# Walking Through a Designed Binder for an Immunity 49 Family Protein

The target is an immunity 49 family protein from Streptomycetaceae.

Target sequence: MPIPVLRESGAVFDDYIYSWVRALQEFRSAGPELMGWLEEALEGADPEVARIADREILVKLLYPPIVAFFRLVQRDAEKFNEALLEAVRLHKEFWTADEERIDDSAGFVSLPLTALASLAEDLGIPVKVESDYLPKRLVLGSWVGEFDT

Starting binder, a 92-residue minibinder: DLKDLAKRLKKIYKKIKKPPDGEIPDKEIRKEFRKNIFETWVTILELMAKGNGPDKEEKKLLKYITKLVKEIMKLLIKRDKKKDKKKDKKKN

Predicted complex (target, then binder):
Amino acid sequence: MPIPVLRESGAVFDDYIYSWVRALQEFRSAGPELMGWLEEALEGADPEVARIADREILVKLLYPPIVAFFRLVQRDAEKFNEALLEAVRLHKEFWTADEERIDDSAGFVSLPLTALASLAEDLGIPVKVESDYLPKRLVLGSWVGEFDT
Amino acid sequence: DLKDLAKRLKKIYKKIKKPPDGEIPDKEIRKEFRKNIFETWVTILELMAKGNGPDKEEKKLLKYITKLVKEIMKLLIKRDKKKDKKKDKKKN
Repeated sequence: MPIPVLRESGAVFDDYIYSWVRALQEFRSAGPELMGWLEEALEGADPEVARIADREILVKLLYPPIVAFFRLVQRDAEKFNEALLEAVRLHKEFWTADEERIDDSAGFVSLPLTALASLAEDLGIPVKVESDYLPKRLVLGSWVGEFDT
Repeated sequence: DLKDLAKRLKKIYKKIKKPPDGEIPDKEIRKEFRKNIFETWVTILELMAKGNGPDKEEKKLLKYITKLVKEIMKLLIKRDKKKDKKKDKKKN
């Protein structure tokens, strides 16, 4: 359940959410437990393991950013870009699946994938994925050049 | 804190939508927004991991924050396309 699809609900979330948040917090603080929490999150978010999240949402929206982040932490540029591209494809597939979703502005941009792509560029991992769901110049940090000239 | 994040994003949104001297956005405003994207995403996930989830005020602020971020991203995509179009005309 990323924020673009957040509902007013008291629903219990899958256990992996705790590990995922811990992983992100460890990354932010450069903590020593990052890989342990991240591996736990990947295992728990696996569509064969997680029980509570909607299957399509889990597969297409929730799991792919975790995979991409894992490759980012490994500093594996090739695998990161493969994971990011797949995540963008799944995002598009989800939000274009029917007439109701096509017009839902929640899907016009991807907050998680933009955050990951921007982070990758800050860490020196070139982002090779271009998409209408990601603000190009924001991701690249390309402020050199012209605006409206 | 959610209120601080919302305040920063609102300020960023206003500057991107109505930039000083006709430029948008300047380098520092885009940099600041870029940092807030990651913090927004992590903050959302942190609230999901709370034992009781977000309370009513937190849900309201999250919806507002999400709206702001989405609008900023849409404006930046639009600006990127405009800049690319001008570049293509200069090449031709």

The structures and binding outcomes below were all computed, the outcomes from predicted interface scores; nothing here has been measured in the laboratory.

## Round 1: R34M

With R34M in place, the binder was predicted to underperform the incumbent, here the starting design, by a wide margin. Arg34 sat on the binder's helix 2, where its side chain hydrogen-bonded to the target's backbone at Ser118, Leu138 and Val139 and formed a salt bridge with Asp122. Met34 kept only nonpolar contact, with Thr114 and Ser118. An uncharged side chain cannot replace that salt bridge, which probably explains much of the loss, although the modelled pose also shifted. The incumbent stayed.

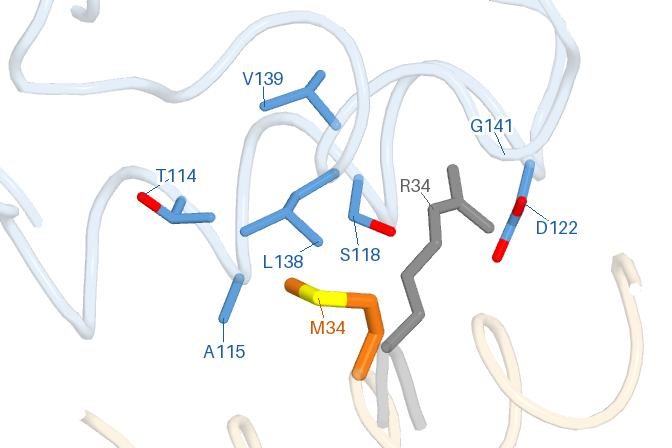
Close-up of R34M, with the old side chain in gray, the new one in orange and target residues including Ser118, Asp122, Leu138 and Val139 in blue. Here and below, any dashes link polar atoms that lie close in one sampled model; some don't hold up in repeat predictions, and the text doesn't count them.

## Round 2: I37A

It was through I37A that the binder was modified next, and its predicted affinity for the target fell. Ile37, also on helix 2, had rested against the target's Leu111, Thr114 and Ala115. Ala37 kept only faint contact with Leu111 and Ala115, and the binder's Trp41 lost its touch on Ala115. The likely reason is size: alanine is too small to fill the space isoleucine had occupied. The swap was dropped.

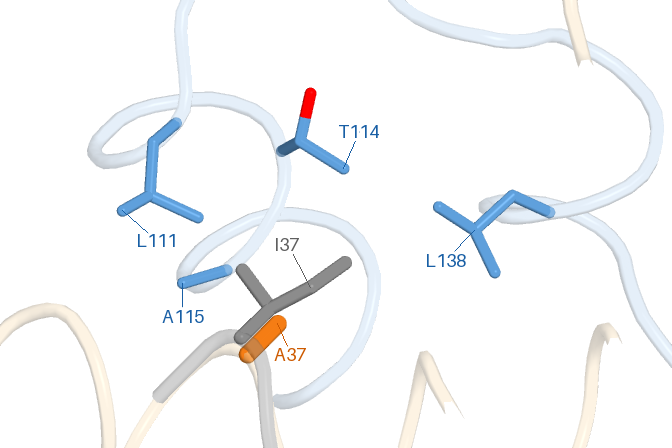
Close-up of I37A, with the target's Leu111, Thr114, Ala115 and Leu138.

## Round 3: L45N

The L45N variant was set against the incumbent, and its predicted binding to the target was found to be nearly indistinguishable. Leu45, further along helix 2, had lain against the target's Trp20. Asn45 stayed beside Trp20, added a hydrogen bond to it and reached Leu24 as well. The new polar contact may have made up for the lost greasy surface. With no gain predicted, Leu45 was kept.

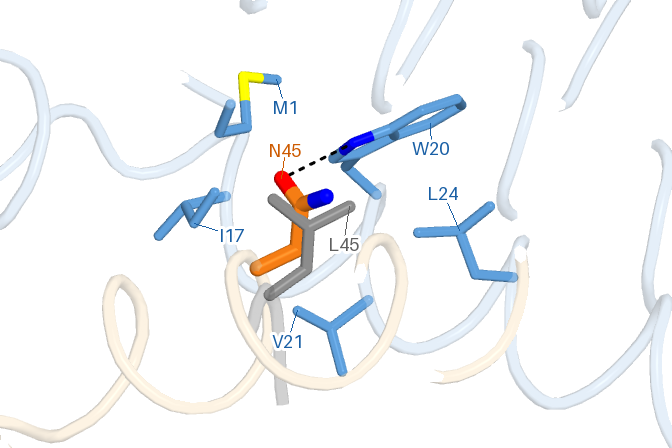
Close-up of L45N, with target residues including Trp20, Val21 and Leu24.

## Round 4: R30K

With R30K in place, the binder was predicted to underperform the incumbent. Arg30, near the start of helix 2, had sat against the target's Trp143. Lys30 lost that aromatic partner and only grazed Arg137 and Leu138. Both side chains are positively charged, so charge alone does not account for the drop; arginine's broad, flat end group probably suits an aromatic surface better than lysine's slim chain. Arg30 remained.

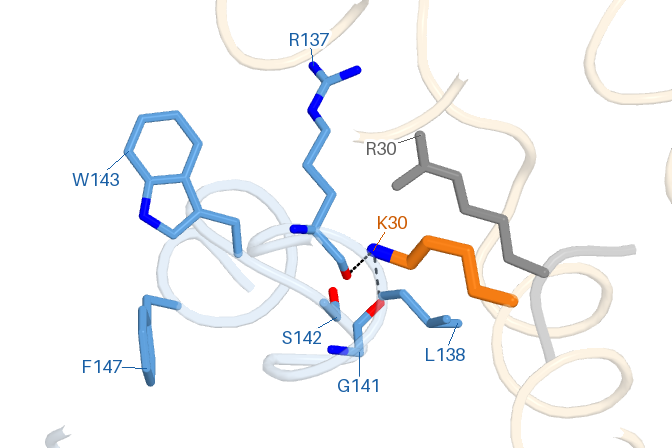
Close-up of R30K, with target residues including Arg137, Leu138 and Trp143.

## Round 5: K82N

The next change came through K82N, and the binder's predicted affinity for the target fell. Lys82 sat on helix 3 and had no steady contact with the target; neither did Asn82. Some contacts shifted elsewhere: the binder's Lys70 let go of Val109 and Ile77 let go of Leu134, while Asp26 gained Trp143. Nothing at position 82 itself explains the result, and the swap was not carried forward.

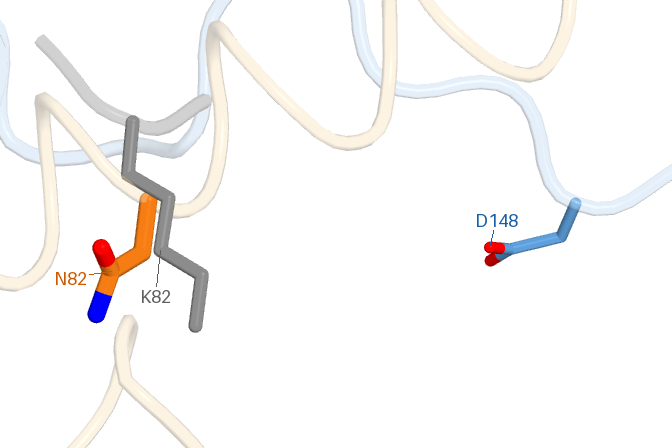
Close-up of K82N, with the target's Asp148.

## Round 6: M48A

The M48A variant was set against the incumbent, and its predicted binding to the target was found to be superior. Met48, on helix 2, had touched the target's Phe13, and the much smaller Ala48 still did. Nearby, the binder's Ala49 picked up Tyr18 and its Leu62 picked up Leu6. Trimming the side chain may have let neighboring residues settle closer, but the contacts do not prove it. M48A was carried forward and became part of the new incumbent.

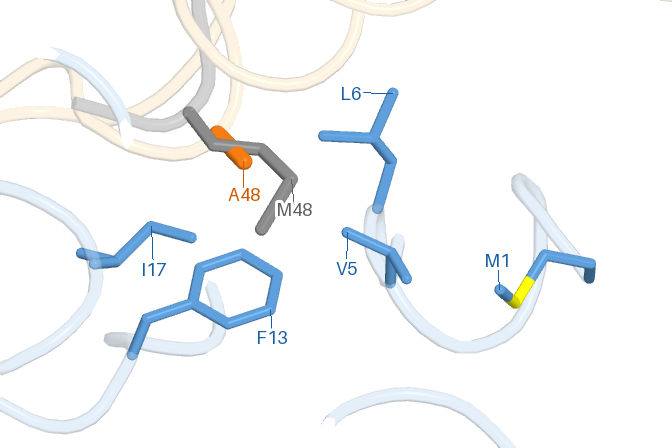
Close-up of M48A, with target residues including Leu6, Phe13 and Ile17.

## Round 7: F33A

With F33A in place, the binder was predicted roughly to match the incumbent. Phe33, on helix 2, had leaned on the target's Leu138, and Ala33 kept just a trace of that contact. The binder's Lys31 also lost Trp143, and Phe38 exchanged Leu24 for Ala115. Losing a large aromatic ring at so little predicted cost suggests that Phe33 contributed modestly. The incumbent kept its phenylalanine.

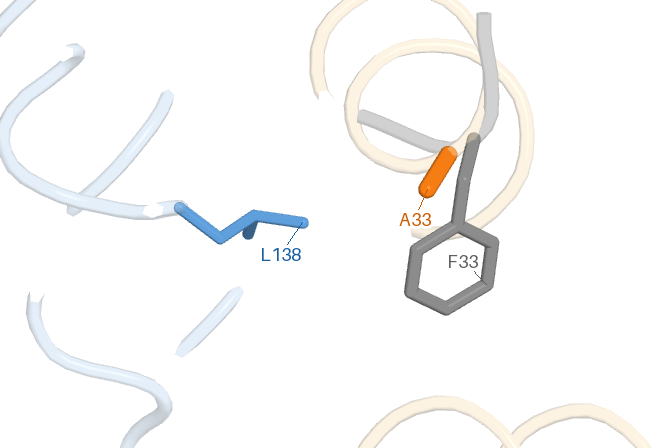
Close-up of F33A, with the target's Leu138.

## Round 8: W41V

It was through W41V that the binder was modified, and its predicted affinity for the target fell steeply. Trp41, in the middle of helix 2, had been surrounded by the target's Trp20, Leu24, Leu111, Pro112, Ala115 and Leu116. Val41 held on to Leu111 alone, and the modelled pose shifted. Valine is far smaller than tryptophan and probably left much of this greasy pocket unfilled. Trp41 stayed.

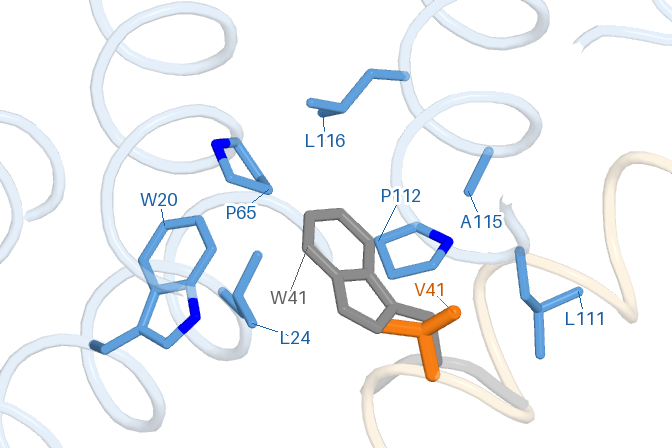
Close-up of W41V, with target residues including Trp20, Leu24, Leu111, Pro112 and Leu116.

## Round 9: A48W

The A48W variant was set against the incumbent, and its predicted binding to the target was found to be about the same. This swap returned to position 48, where Ala48 touched Phe13. The large Trp48 kept Phe13 and added the target's Ile3 and Arg7, while the binder's Leu62 lost Leu6. The extra contact brought no predicted benefit, and the contacts alone do not show why. Ala48 was retained.

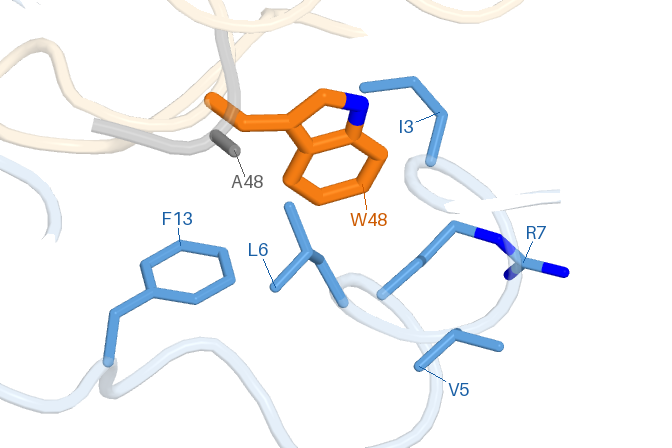
Close-up of A48W, with target residues including Ile3, Arg7 and Phe13.

## Round 10: I77V

With I77V in place, the binder was predicted to fall far short of the incumbent. Ile77, on helix 3, had been in contact with the target's Tyr133, Leu134 and Pro135; Val77 kept only Pro135. Valine is just one carbon smaller, yet that may have been enough to lose reach here. Elsewhere, the side chain of the binder's Arg34 gave up its hydrogen bond to the Val139 backbone, so the damage may not have been purely local. Ile77 remained.

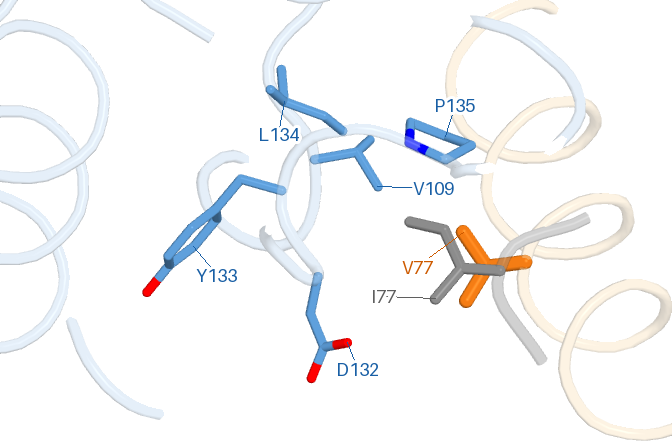
Close-up of I77V, with target residues including Tyr133, Leu134 and Pro135.

## Round 11: D80N

The binder was next modified through D80N, and its predicted affinity for the target dropped sharply. Asp80, on helix 3, had formed a salt bridge with the target's Arg137, and its side chain had hydrogen-bonded to the backbone at Lys136 and Arg137. Asn80 still lay against Arg137 but made none of those polar contacts. The two side chains are similar in size, so the missing negative charge is the likeliest reason. The incumbent kept Asp80.

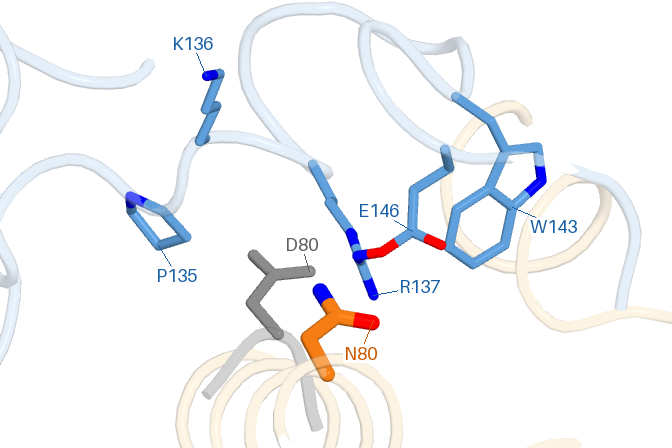
Close-up of D80N, with target residues including Pro135, Lys136 and Arg137.

## Round 12: P25V

The P25V variant was set against the incumbent, and its predicted binding to the target was found to be much the same. Pro25 sat in the loop before helix 2 and had no steady contact with the target, nor did Val25. The one contact that changed was elsewhere: the binder's Leu62 lost Leu6. A residue away from the interface would be expected to matter little, and the swap was not adopted.

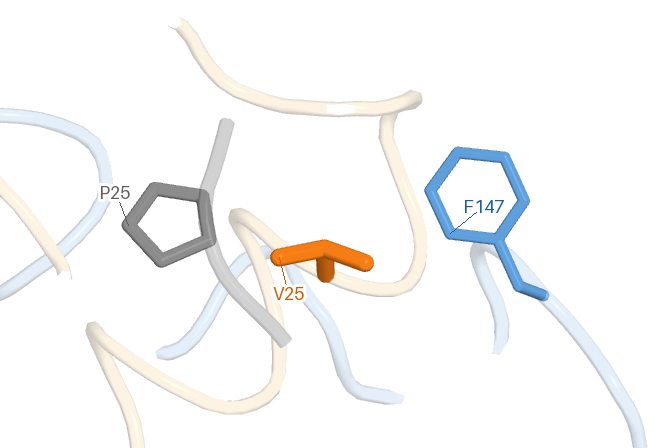
Close-up of P25V, with the target's Phe147.

## Round 13: L76R

With L76R in place, the binder was predicted to do far worse than the incumbent. Leu76, on helix 3, had nestled against the target's Leu138. Arg76 missed it, coming only lightly near Pro135 and Arg137. A positive side chain was thus placed close to the target's own positive Arg137 where a greasy one had been, which is a plausible source of the loss. Leu76 was kept.

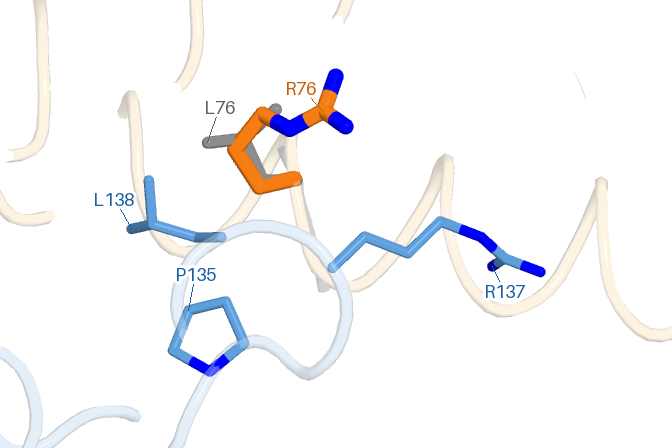
Close-up of L76R, with the target's Pro135, Arg137 and Leu138.

## Round 14: A49V

It was through A49V that the binder was modified, and its predicted affinity for the target fell. Ala49, toward the end of helix 2, had touched the target's Ile17 and Tyr18. Val49 kept both and added Val21, but the binder's Leu45 came away from Trp20 and Leu62 from Leu6. The added bulk may have nudged its neighbors out of place. The smaller alanine stayed.

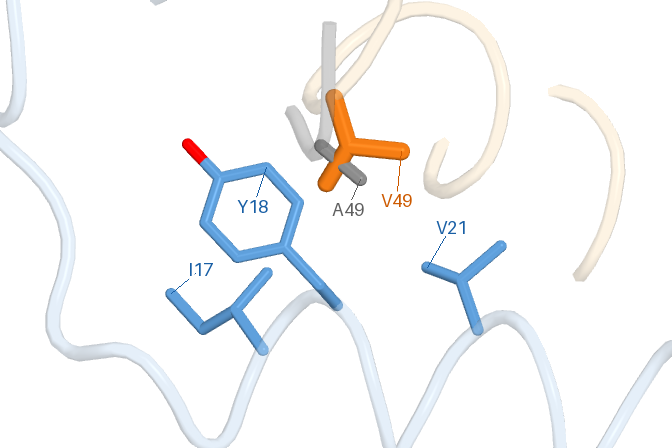
Close-up of A49V, with the target's Ile17, Tyr18 and Val21.

## Round 15: F38N

The F38N variant was set against the incumbent, and its predicted binding to the target was found to be nearly equal. Phe38, on helix 2, had rested on the target's Leu24 and Leu119, whereas Asn38 only brushed Ala115. The salt bridge between the binder's Glu46 and the target's Arg28 vanished too. Those losses would suggest a weaker design, and the contacts do not explain why none was predicted. Phe38 remained.

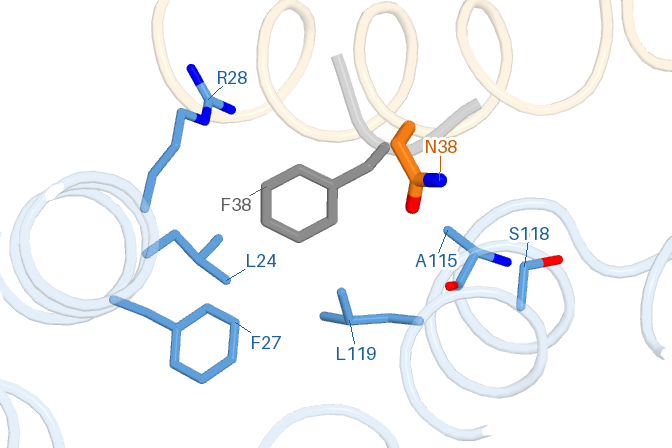
Close-up of F38N, with target residues including Leu24, Ala115 and Leu119.

## Round 16: V69A

With V69A in place, the binder was predicted to outperform the incumbent. Val69, on helix 3, had touched the target's Leu111, and Ala69 had no steady contact at all. Gains appeared elsewhere: the binder's Arg30 reached Arg137 and Leu138, and Lys83 formed a salt bridge with Glu146. That new pairing of opposite charges may have helped, though the link to position 69 is indirect. V69A joined M48A in the incumbent.

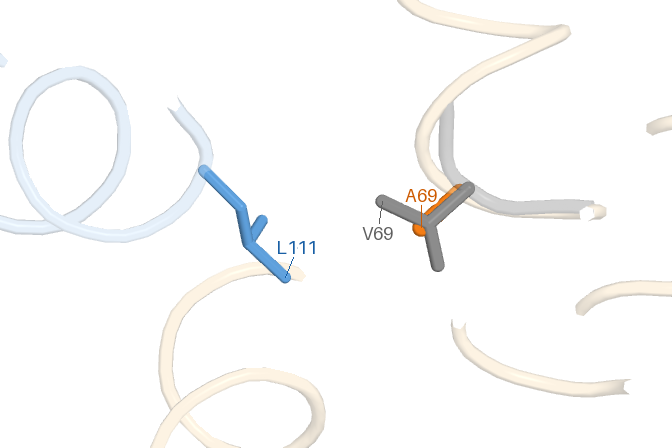
Close-up of V69A, with the target's Leu111.

## Round 17: I37L

The binder was then modified through I37L, and its predicted affinity for the target held about steady. Ile37 had been in contact with Leu111, Thr114 and Ala115; Leu37 kept the last two. Leucine and isoleucine are equally large and similarly greasy, which fits the small effect, whereas alanine at this position had been predicted to weaken binding. Ile37 was left in place.

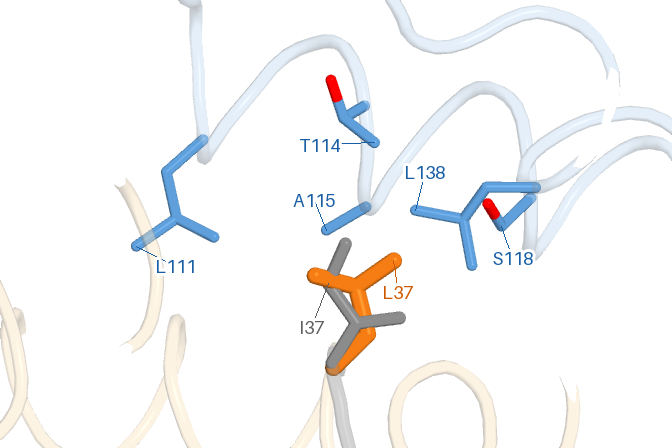
Close-up of I37L, with target residues including Leu111, Thr114 and Ala115.

## The Final Design

The overall best was the starting design carrying M48A and V69A, and it was predicted to bind far better than the start.

Final binder sequence: DLKDLAKRLKKIYKKIKKPPDGEIPDKEIRKEFRKNIFETWVTILELAAKGNGPDKEEKKLLKYITKLAKEIMKLLIKRDKKKDKKKDKKKN

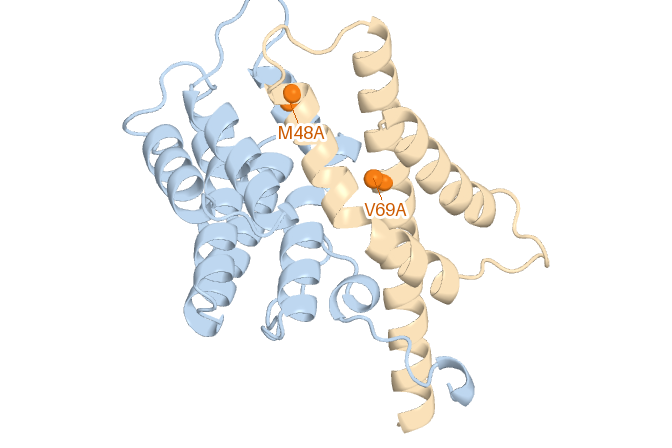
The whole final complex, with the target in pale blue, the binder in pale orange and the side chains that differ from the start shown as orange spheres.

## What This Target Wants from a Binder

The predictions favor two helices that combine greasy contacts with a few well-placed charges. On helix 2, position 41 called for a large aromatic side chain to fill the pocket around the target's Trp20, Leu24, Pro112 and Leu116. Position 37 called for a mid-sized greasy one: isoleucine and leucine were predicted to be about equal, and alanine weaker. On helix 3, leucine at 76 and isoleucine at 77 met the surface around Leu134, Pro135 and Leu138, and even the slight trim to valine at 77 was predicted to be costly.

Charge mattered where it had a partner. Position 34 favored arginine, facing Asp122, and position 80 favored aspartate, facing Arg137. Position 30 favored arginine over lysine, beside Trp143. Near Arg137, the predictions advise against placing a new positive charge in a greasy spot, as at position 76.

Small was favored at position 49, where valine was predicted to be worse. Alanine was favored over methionine at 48 and over valine at 69, but tryptophan at 48 was predicted to do as well as alanine, so bulk there is not simply harmful. Positions 33, 38 and 45 tolerated the swaps tried, which makes them reasonable places to explore.

Finally, contact is an imperfect guide. Lys82 touched nothing steadily, yet replacing it with asparagine was predicted to hurt; Val69 touched Leu111, yet trimming it was predicted to help.